# A helical minibinder for a Psychrobacillus sigma factor

The target, from a Psychrobacillus sigma-70 family RNA polymerase sigma factor: MIDEDKLERLMQQYTKELLRVSYYYTHNMHTAQDIVQEVYIRFYHKQIALFDEEMKPYLLRMVINQSKDYLKSWHYRKMKIVEKMFSQSSNDTNHLIQKEEEDEISEAIFSLPLKQRETITYYYFEGYTTREISYLLKVPESTIKSRLNKARERLREQLKNADWEALLNG

The starting binder, 84 residues long: MRRRERRRERQRKRLSREWQRLFRRYMKIAFRVMLKIIKGGDAISDEEIREIRRKLRKEDDEESKEMKRLFFLLFLERLEEEEK

Folding the sequences together gives this model.
Amino acid sequence: MIDEDKLERLMQQYTKELLRVSYYYTHNMHTAQDIVQEVYIRFYHKQIALFDEEMKPYLLRMVINQSKDYLKSWHYRKMKIVEKMFSQSSNDTNHLIQKEEEDEISEAIFSLPLKQRETITYYYFEGYTTREISYLLKVPESTIKSRLNKARERLREQLKNADWEALLNG
Amino acid sequence: MRRRERRRERQRKRLSREWQRLFRRYMKIAFRVMLKIIKGGDAISDEEIREIRRKLRKEDDEESKEMKRLFFLLFLERLEEEEK
């Protein structure tokens, strides 16, 4: 049974990671905020009986699933935004479609295919082992290792002409 | 009602600024670690990665108290609206 006091403790503990994880999928800070808020509300209403050690993986999976659902629906929302811009002023519409495109860190990460991007961000940014990622995503560990290798290869190719000194020292 | 909505919008904007600031700092450090690994292959040990991760989490926790407070407040308001 999860009451508001227990949920508050979970939120103090996990919100930052959940926000970062949602951002790795959605590339939008406002969307990440909305997704994590909705996840907590759904989690509270479900009243699922979980051991304490199961809470974090469960919340993470809810965030991952909802973030992926957002990506599937992104084309539809993009088309609605374009249609709205055609019929009226674009100021509010520009705010709705704005992304963190100016962040050099974001560009490197978001150039990766989704399966590679999610794997490399869990491994390097969130500090998960390949075994933990395998458990979280329900993908064999050998596949996770392969995805990491491919992600590293793509980043090496993308960054082969980059100013490594500026990136490493900045 | 309208005062409550305006307060909620101000809090949401403040939340976005707070976690955007914290997130950019976190990402800058995490990206630099990743680039060192990519440039040197597997030169960084698992122990070094764990230490960098530990430092990132510690610094993020200390600086995020206000962000967490705002996030919880907005959650409570949204929960009340959805239970109507």

The site is almost entirely helical. The binder's first helix runs from the target's Gln33 and Met29, past Tyr24 and Phe125, to Trp164. Its second helix passes the target's Glu126 and Lys16 and continues over Met11, Tyr40 and Ile41.

All structures and outcomes here are computational predictions about the interface, not measurements. Each variant adds one mutation to the template, meaning the best design so far, which is initially the starting binder.

## Along the second helix

Does changing the binder's Ser64 to Trp improve predicted binding?

Result: No, the variant is predicted to bind worse. Ser64 rests against the target's Lys16, and the much larger tryptophan finds no additional partner. A few contacts appear elsewhere, but the binder's Asp60 loses its backbone hydrogen bond to Lys16. The bulky ring may disturb the arrangement around that lysine. The template keeps serine.

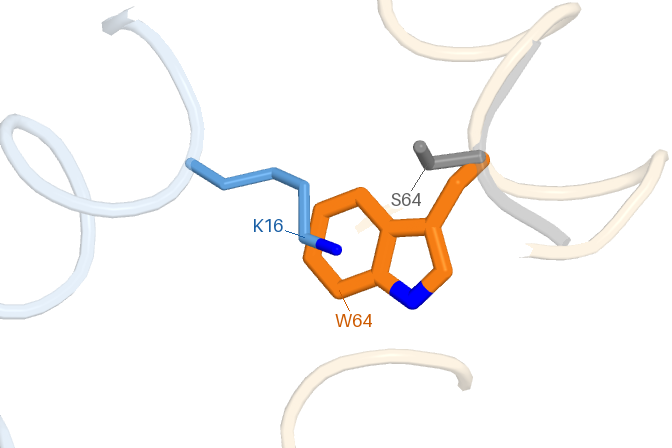
Ser64 to Trp beside the target's Lys16, with the old side chain in gray, the new one in orange and target residues in blue. Throughout, dashed lines are the polar contacts of just the one model drawn; the description keeps to bonds found in a majority of the models.

Is the binder's Arg53 to Lys a gain, a loss or neutral for predicted binding?

Result: A predicted loss. Arginine touches the target's Gly127, while lysine touches both Glu126 and Gly127. The charge is preserved, but the backbone hydrogen bond from binder Asp60 to target Lys16 again disappears. The local contacts do not explain the decline, and arginine stays.

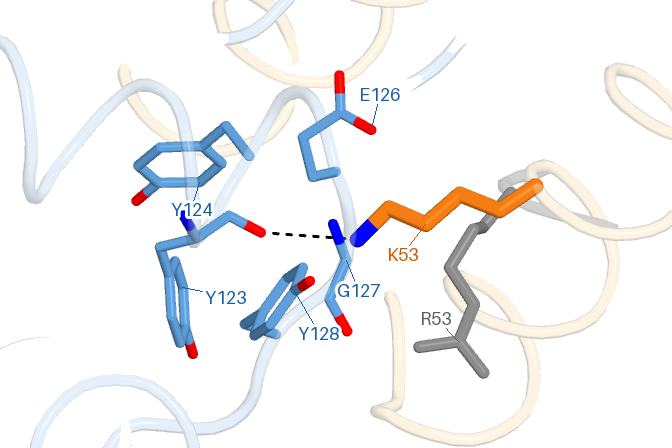
Arg53 to Lys, with the target's Tyr123, Tyr124, Glu126, Gly127 and Tyr128.

How does Phe72 to Val alter the way the binder recognises the target?

Result: Predicted recognition becomes much worse. The phenylalanine ring lies against the target's Glu8 and Met11, whereas valine only grazes Met11 and Gln12. Valine is also hydrophobic, but it is probably too short to cover this surface, and its branched shape suits a helix less well. The template is unchanged.

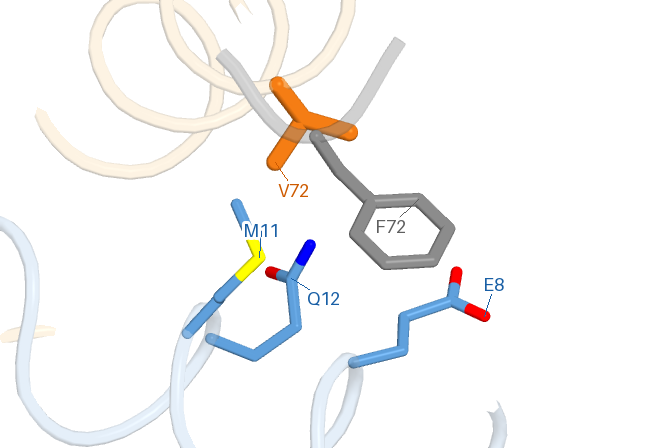
Phe72 to Val, with the target's Glu8, Met11 and Gln12.

Does the binder's Asp60 to Leu compromise predicted binding relative to the template?

Result: Yes, the predicted loss is large. Asp60 meets the target's Lys16 through a salt bridge and a backbone hydrogen bond. Leucine gives up both and leans on the target's Phe125, which loses contacts with the binder's Tyr26 and Met27. A new hydrophobic contact seems a poor exchange for the charge pair, so aspartate remains.

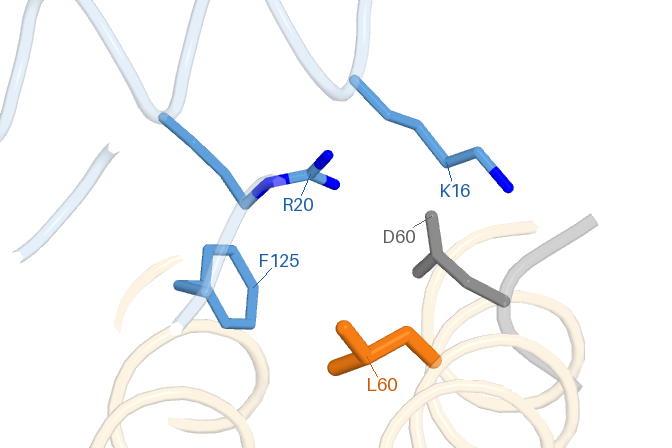
Asp60 to Leu, with the target's Lys16, Arg20 and Phe125.

Is Phe71 to Met expected to make the binder hold the target better?

Result: No, predicted binding stays about the same. Phe71 sits among the target's Met11, Thr15, Leu19, Val36, Gln37 and Tyr40. Methionine reaches all of these except Val36, though the backbone hydrogen bond to Gln37 is lost. A long, flexible nonpolar chain can apparently do most of the ring's work. With no clear gain, the template keeps phenylalanine.

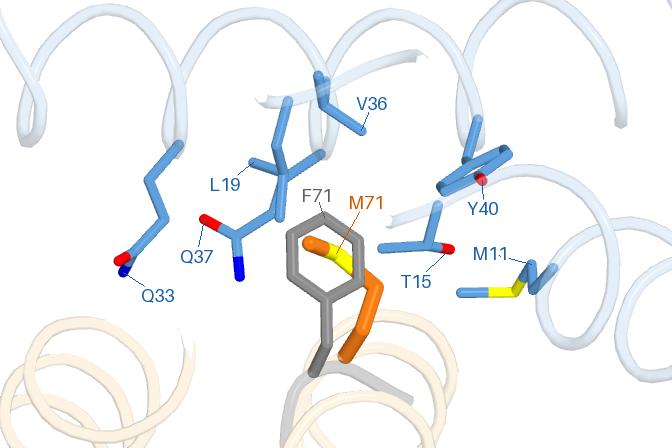
Phe71 to Met, with the target's Met11, Thr15, Leu19, Gln33, Val36, Gln37 and Tyr40.

## Near the target's Phe125, Glu126 and Leu168

Does the binder's Tyr26 to Ile count as a gain, a loss or neutral?

Result: Neutral for predicted binding. Tyr26, in the first helix, touches the target's Arg20 and hydrogen-bonds to the backbone of Phe125. Isoleucine lacks the hydroxyl, but keeps Arg20 and adds the target's Tyr24. The binder's Leu22 and Ile29 also pick up contacts, so extra packing may offset the missing bond. Tyrosine is retained.

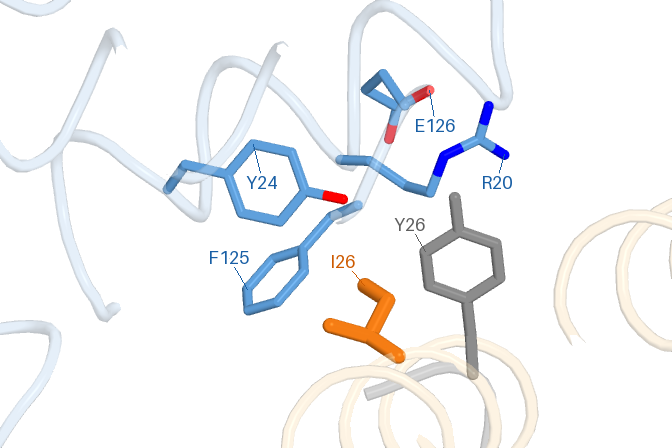
Tyr26 to Ile, with the target's Arg20, Tyr24, Phe125 and Glu126.

What does the binder's Lys36 to Val do to recognition of the target?

Result: Modelled recognition worsens. Lys36, also in the first helix, only brushes the target's Leu168, and valine settles more fully against it. Farther away, however, the target's Lys16 loses its backbone hydrogen bond with binder Asp60 and its salt bridge with binder Asp61. These losses may outweigh the local gain, and the mutation is dropped.

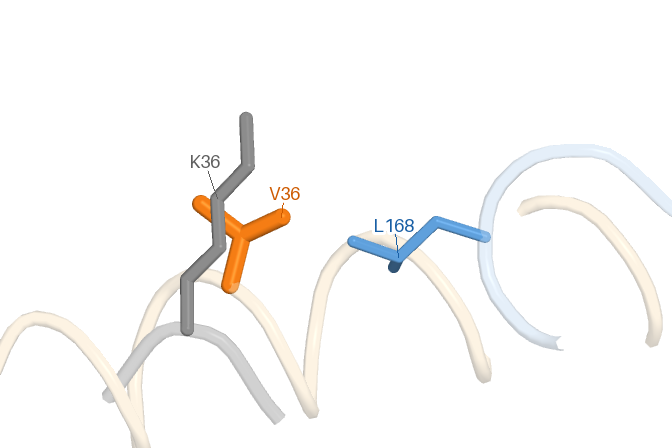
Lys36 to Val, with the target's Leu168.

Compared with the template, does the binder's Arg57 to Asn weaken predicted binding?

Result: No, it is predicted to roughly match the template. Arg57 reaches from the second helix to hydrogen-bond with the backbone of the target's Glu126. The shorter asparagine loses that bond and only skims the target's Lys16 and Arg20. A new hydrogen bond between binder Asp46 and target Tyr123 may compensate. The template keeps arginine.

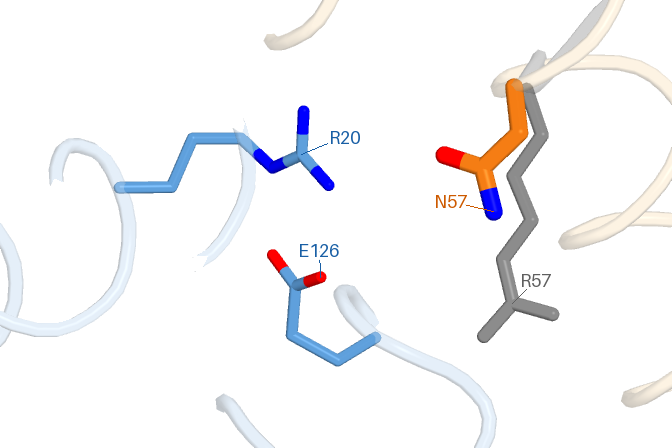
Arg57 to Asn, with the target's Arg20 and Glu126.

## The first helix opposite the target's Gln33

Does changing the binder's Arg12 to Gly strengthen predicted binding?

Result: No, it is predicted to bind far worse. Arg12 makes only glancing contact with the target's Gln33. The glycine variant cannot be placed reliably on the target, so there are no new contacts to interpret. Removing the side chain and loosening the backbone could destabilise this stretch of helix, but that is uncertain. The mutation is not kept.

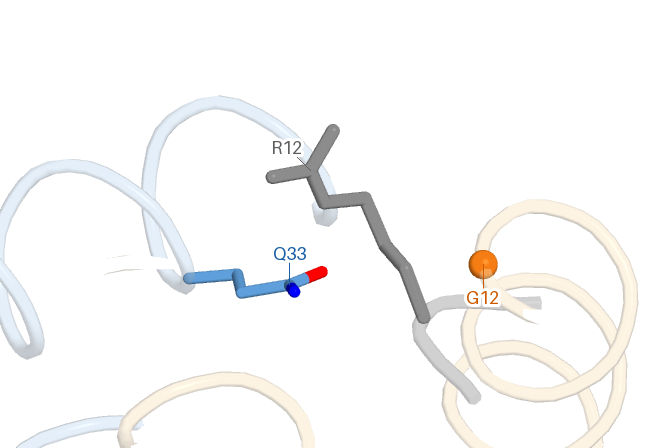
Arg12 to Gly, with the target's Gln33.

Is the binder's Arg12 to Tyr a gain, a loss or neutral for predicted binding?

Result: A predicted gain. Where arginine hardly reaches the target's Gln33, tyrosine lies against His30 and Gln37 and makes a backbone hydrogen bond to Gln33. The binder's Arg78 also gains a salt bridge with the target's Asp34. The position seems to reward a side chain that can lie along this polar surface, as a broad ring with a hydroxyl can. This variant becomes the template.

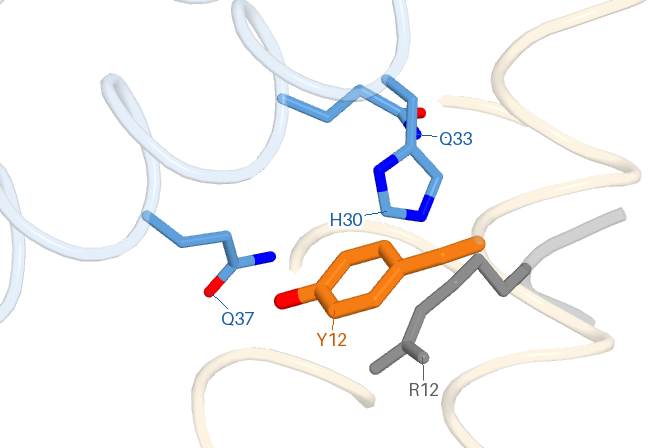
Arg12 to Tyr, with the target's His30, Gln33 and Gln37.

How does Leu15 to Gln change the binder's recognition of the target?

Result: Predicted recognition worsens sharply. In the template, Leu15 touches the target's Gln33 only lightly, and glutamine makes no lasting contact at all. The binder's Tyr12 and Trp19 both lose hydrogen bonds to Gln33, although its Ser16 gains one. Leucine may matter mainly by positioning the aromatic residues one turn to either side, and it stays.

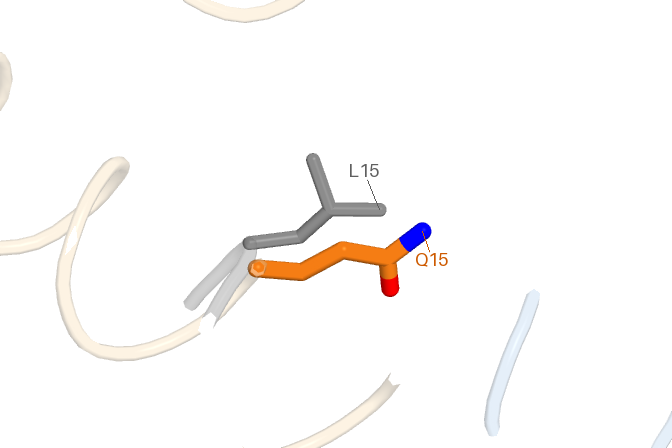
Leu15 to Gln, with the old binder laid onto the new pose and no target residue near enough to draw.

## The nonpolar faces of both helices

Does the binder's Met34 to Gln compromise predicted binding relative to the template?

Result: Yes, predicted binding falls greatly. Met34, in the first helix, nestles among the target's Ile120, Tyr124, Phe125 and Leu155. Glutamine holds no stable contact, the binder shifts, and even its distant Tyr12 and Trp19 lose interactions. A likely reason is the cost of burying a polar amide in a hydrophobic patch. The template is unchanged.

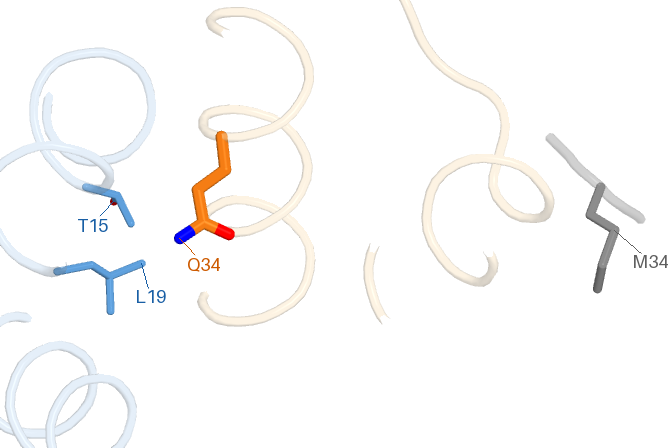
Met34 to Gln, with the old binder laid onto the new pose and the target's Thr15 and Leu19.

Is Phe75 to Tyr expected to make the binder bind better?

Result: No, it is predicted to bind much worse. Both rings reach from the second helix to the target's Leu7, Met11, Tyr40 and Ile41, so that set of partners does not explain the difference. The added hydroxyl may fit poorly in these largely nonpolar surroundings. The salt bridge between binder Arg78 and target Asp34 is also lost. Phenylalanine remains.

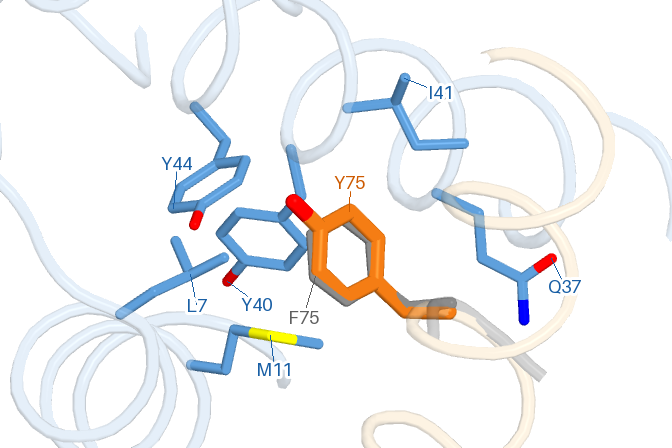
Phe75 to Tyr, with the target's Leu7, Met11, Gln37, Tyr40, Ile41 and Tyr44.

Does the binder's Met34 to Gly count as a gain, a loss or neutral?

Result: A gain in predicted binding. Glycine gives up methionine's contacts with the target's Ile120, Tyr124, Phe125 and Leu155, and only grazes Trp164. Other contacts rearrange: binder Ile29 meets target Phe125, binder Phe31 trades target Ala108 for Leu167, and binder Tyr12 hydrogen-bonds to target Asp34.

Unlike glutamine, glycine brings no polar side chain to the hydrophobic patch, and the room it leaves may let the helix settle differently. This variant, which also carries Tyr12, becomes the template.

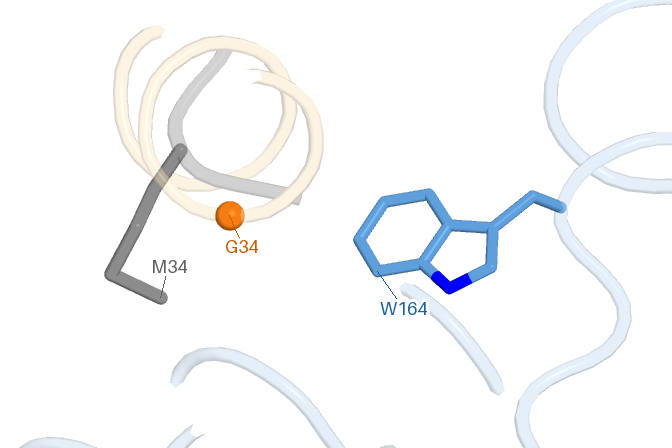
Met34 to Gly, with the old binder laid onto the new pose and the target's Trp164.

How does the binder's Phe23 to Asp affect recognition?

Result: Computed recognition is far worse. Phe23, midway along the first helix, spans the target's Arg20, Tyr23, Tyr24 and Met29. Aspartate keeps only Tyr23 and forms no salt bridge with Arg20. A short, charged side chain probably cannot replace the ring's broad packing here, and the mutation is dropped.

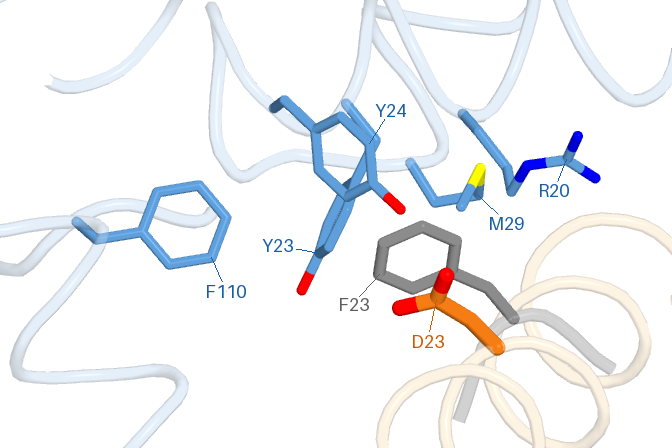
Phe23 to Asp, with the target's Arg20, Tyr23, Tyr24, Met29 and Phe110.

Compared with the template, does the binder's Leu35 to Met weaken predicted binding?

Result: Yes, by a large predicted margin. Leu35, next to Gly34, rests on the target's Trp164. Methionine keeps that contact and adds Ile105, so local packing does not account for the drop. Farther along the helix, binder Tyr12 loses hydrogen bonds with the target's Gln33 and Asp34, which may reflect a change in how the helix sits. Leucine stays.

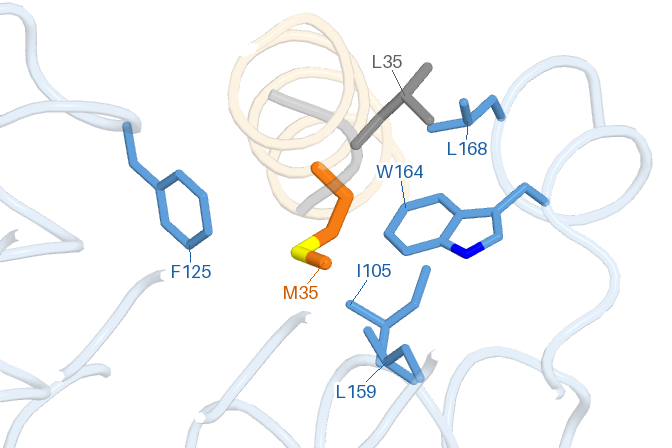
Leu35 to Met, with the old binder laid onto the new pose and the target's Ile105, Phe125, Leu159, Trp164 and Leu168.

## The whole interface

The best design carries two mutations, Arg12 to Tyr and Met34 to Gly. It is predicted to bind far better than the starting binder, and its interface is modelled with confidence.

Its sequence: MRRRERRRERQYKRLSREWQRLFRRYMKIAFRVGLKIIKGGDAISDEEIREIRRKLRKEDDEESKEMKRLFFLLFLERLEEEEK

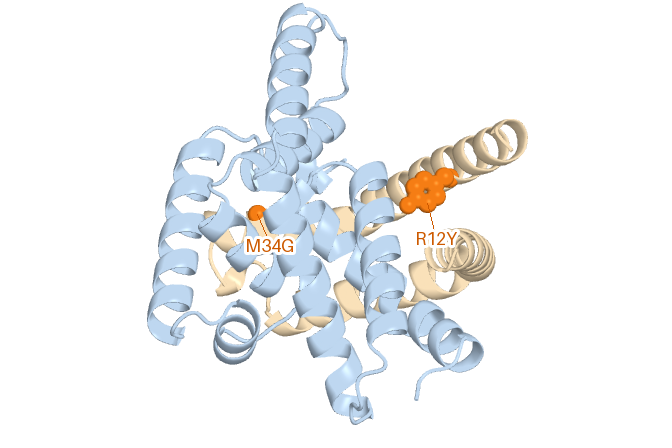
The final complex, with the target in pale blue, the binder in pale orange and the side chains that differ from the start as orange spheres.

On the binder's first helix, the predictions favor tyrosine at 12, against the target's His30, Gln33, Asp34 and Gln37, with leucine beside it at 15. They favor phenylalanine at 23, across the target's Tyr23, Tyr24 and Met29, and leucine at 35, on Trp164. At 34, glycine does better than methionine, leaving the binder's Val33 and Ile37 to meet the target's Tyr124, Phe125 and Leu155. The binder's Trp19 and Ile38 also make broad contacts, though no variant tests them.

On the second helix, the predictions favor aspartate at 60 to pair with the target's Lys16, and phenylalanines at 72 and 75 around the target's Met11. Serine is preferred to tryptophan at 64, and arginine to lysine at 53. There is some freedom on both helices: methionine at 71, isoleucine at 26 and asparagine at 57 are each tolerated.

The predictions disfavor glycine at 12, valine at 36 or 72, loss of the charge at 60, and the more polar replacements tried at 15, 23, 34 and 75. Even a conservative swap or an added local contact can come with weaker predicted binding, so each mutation is best judged across the whole interface.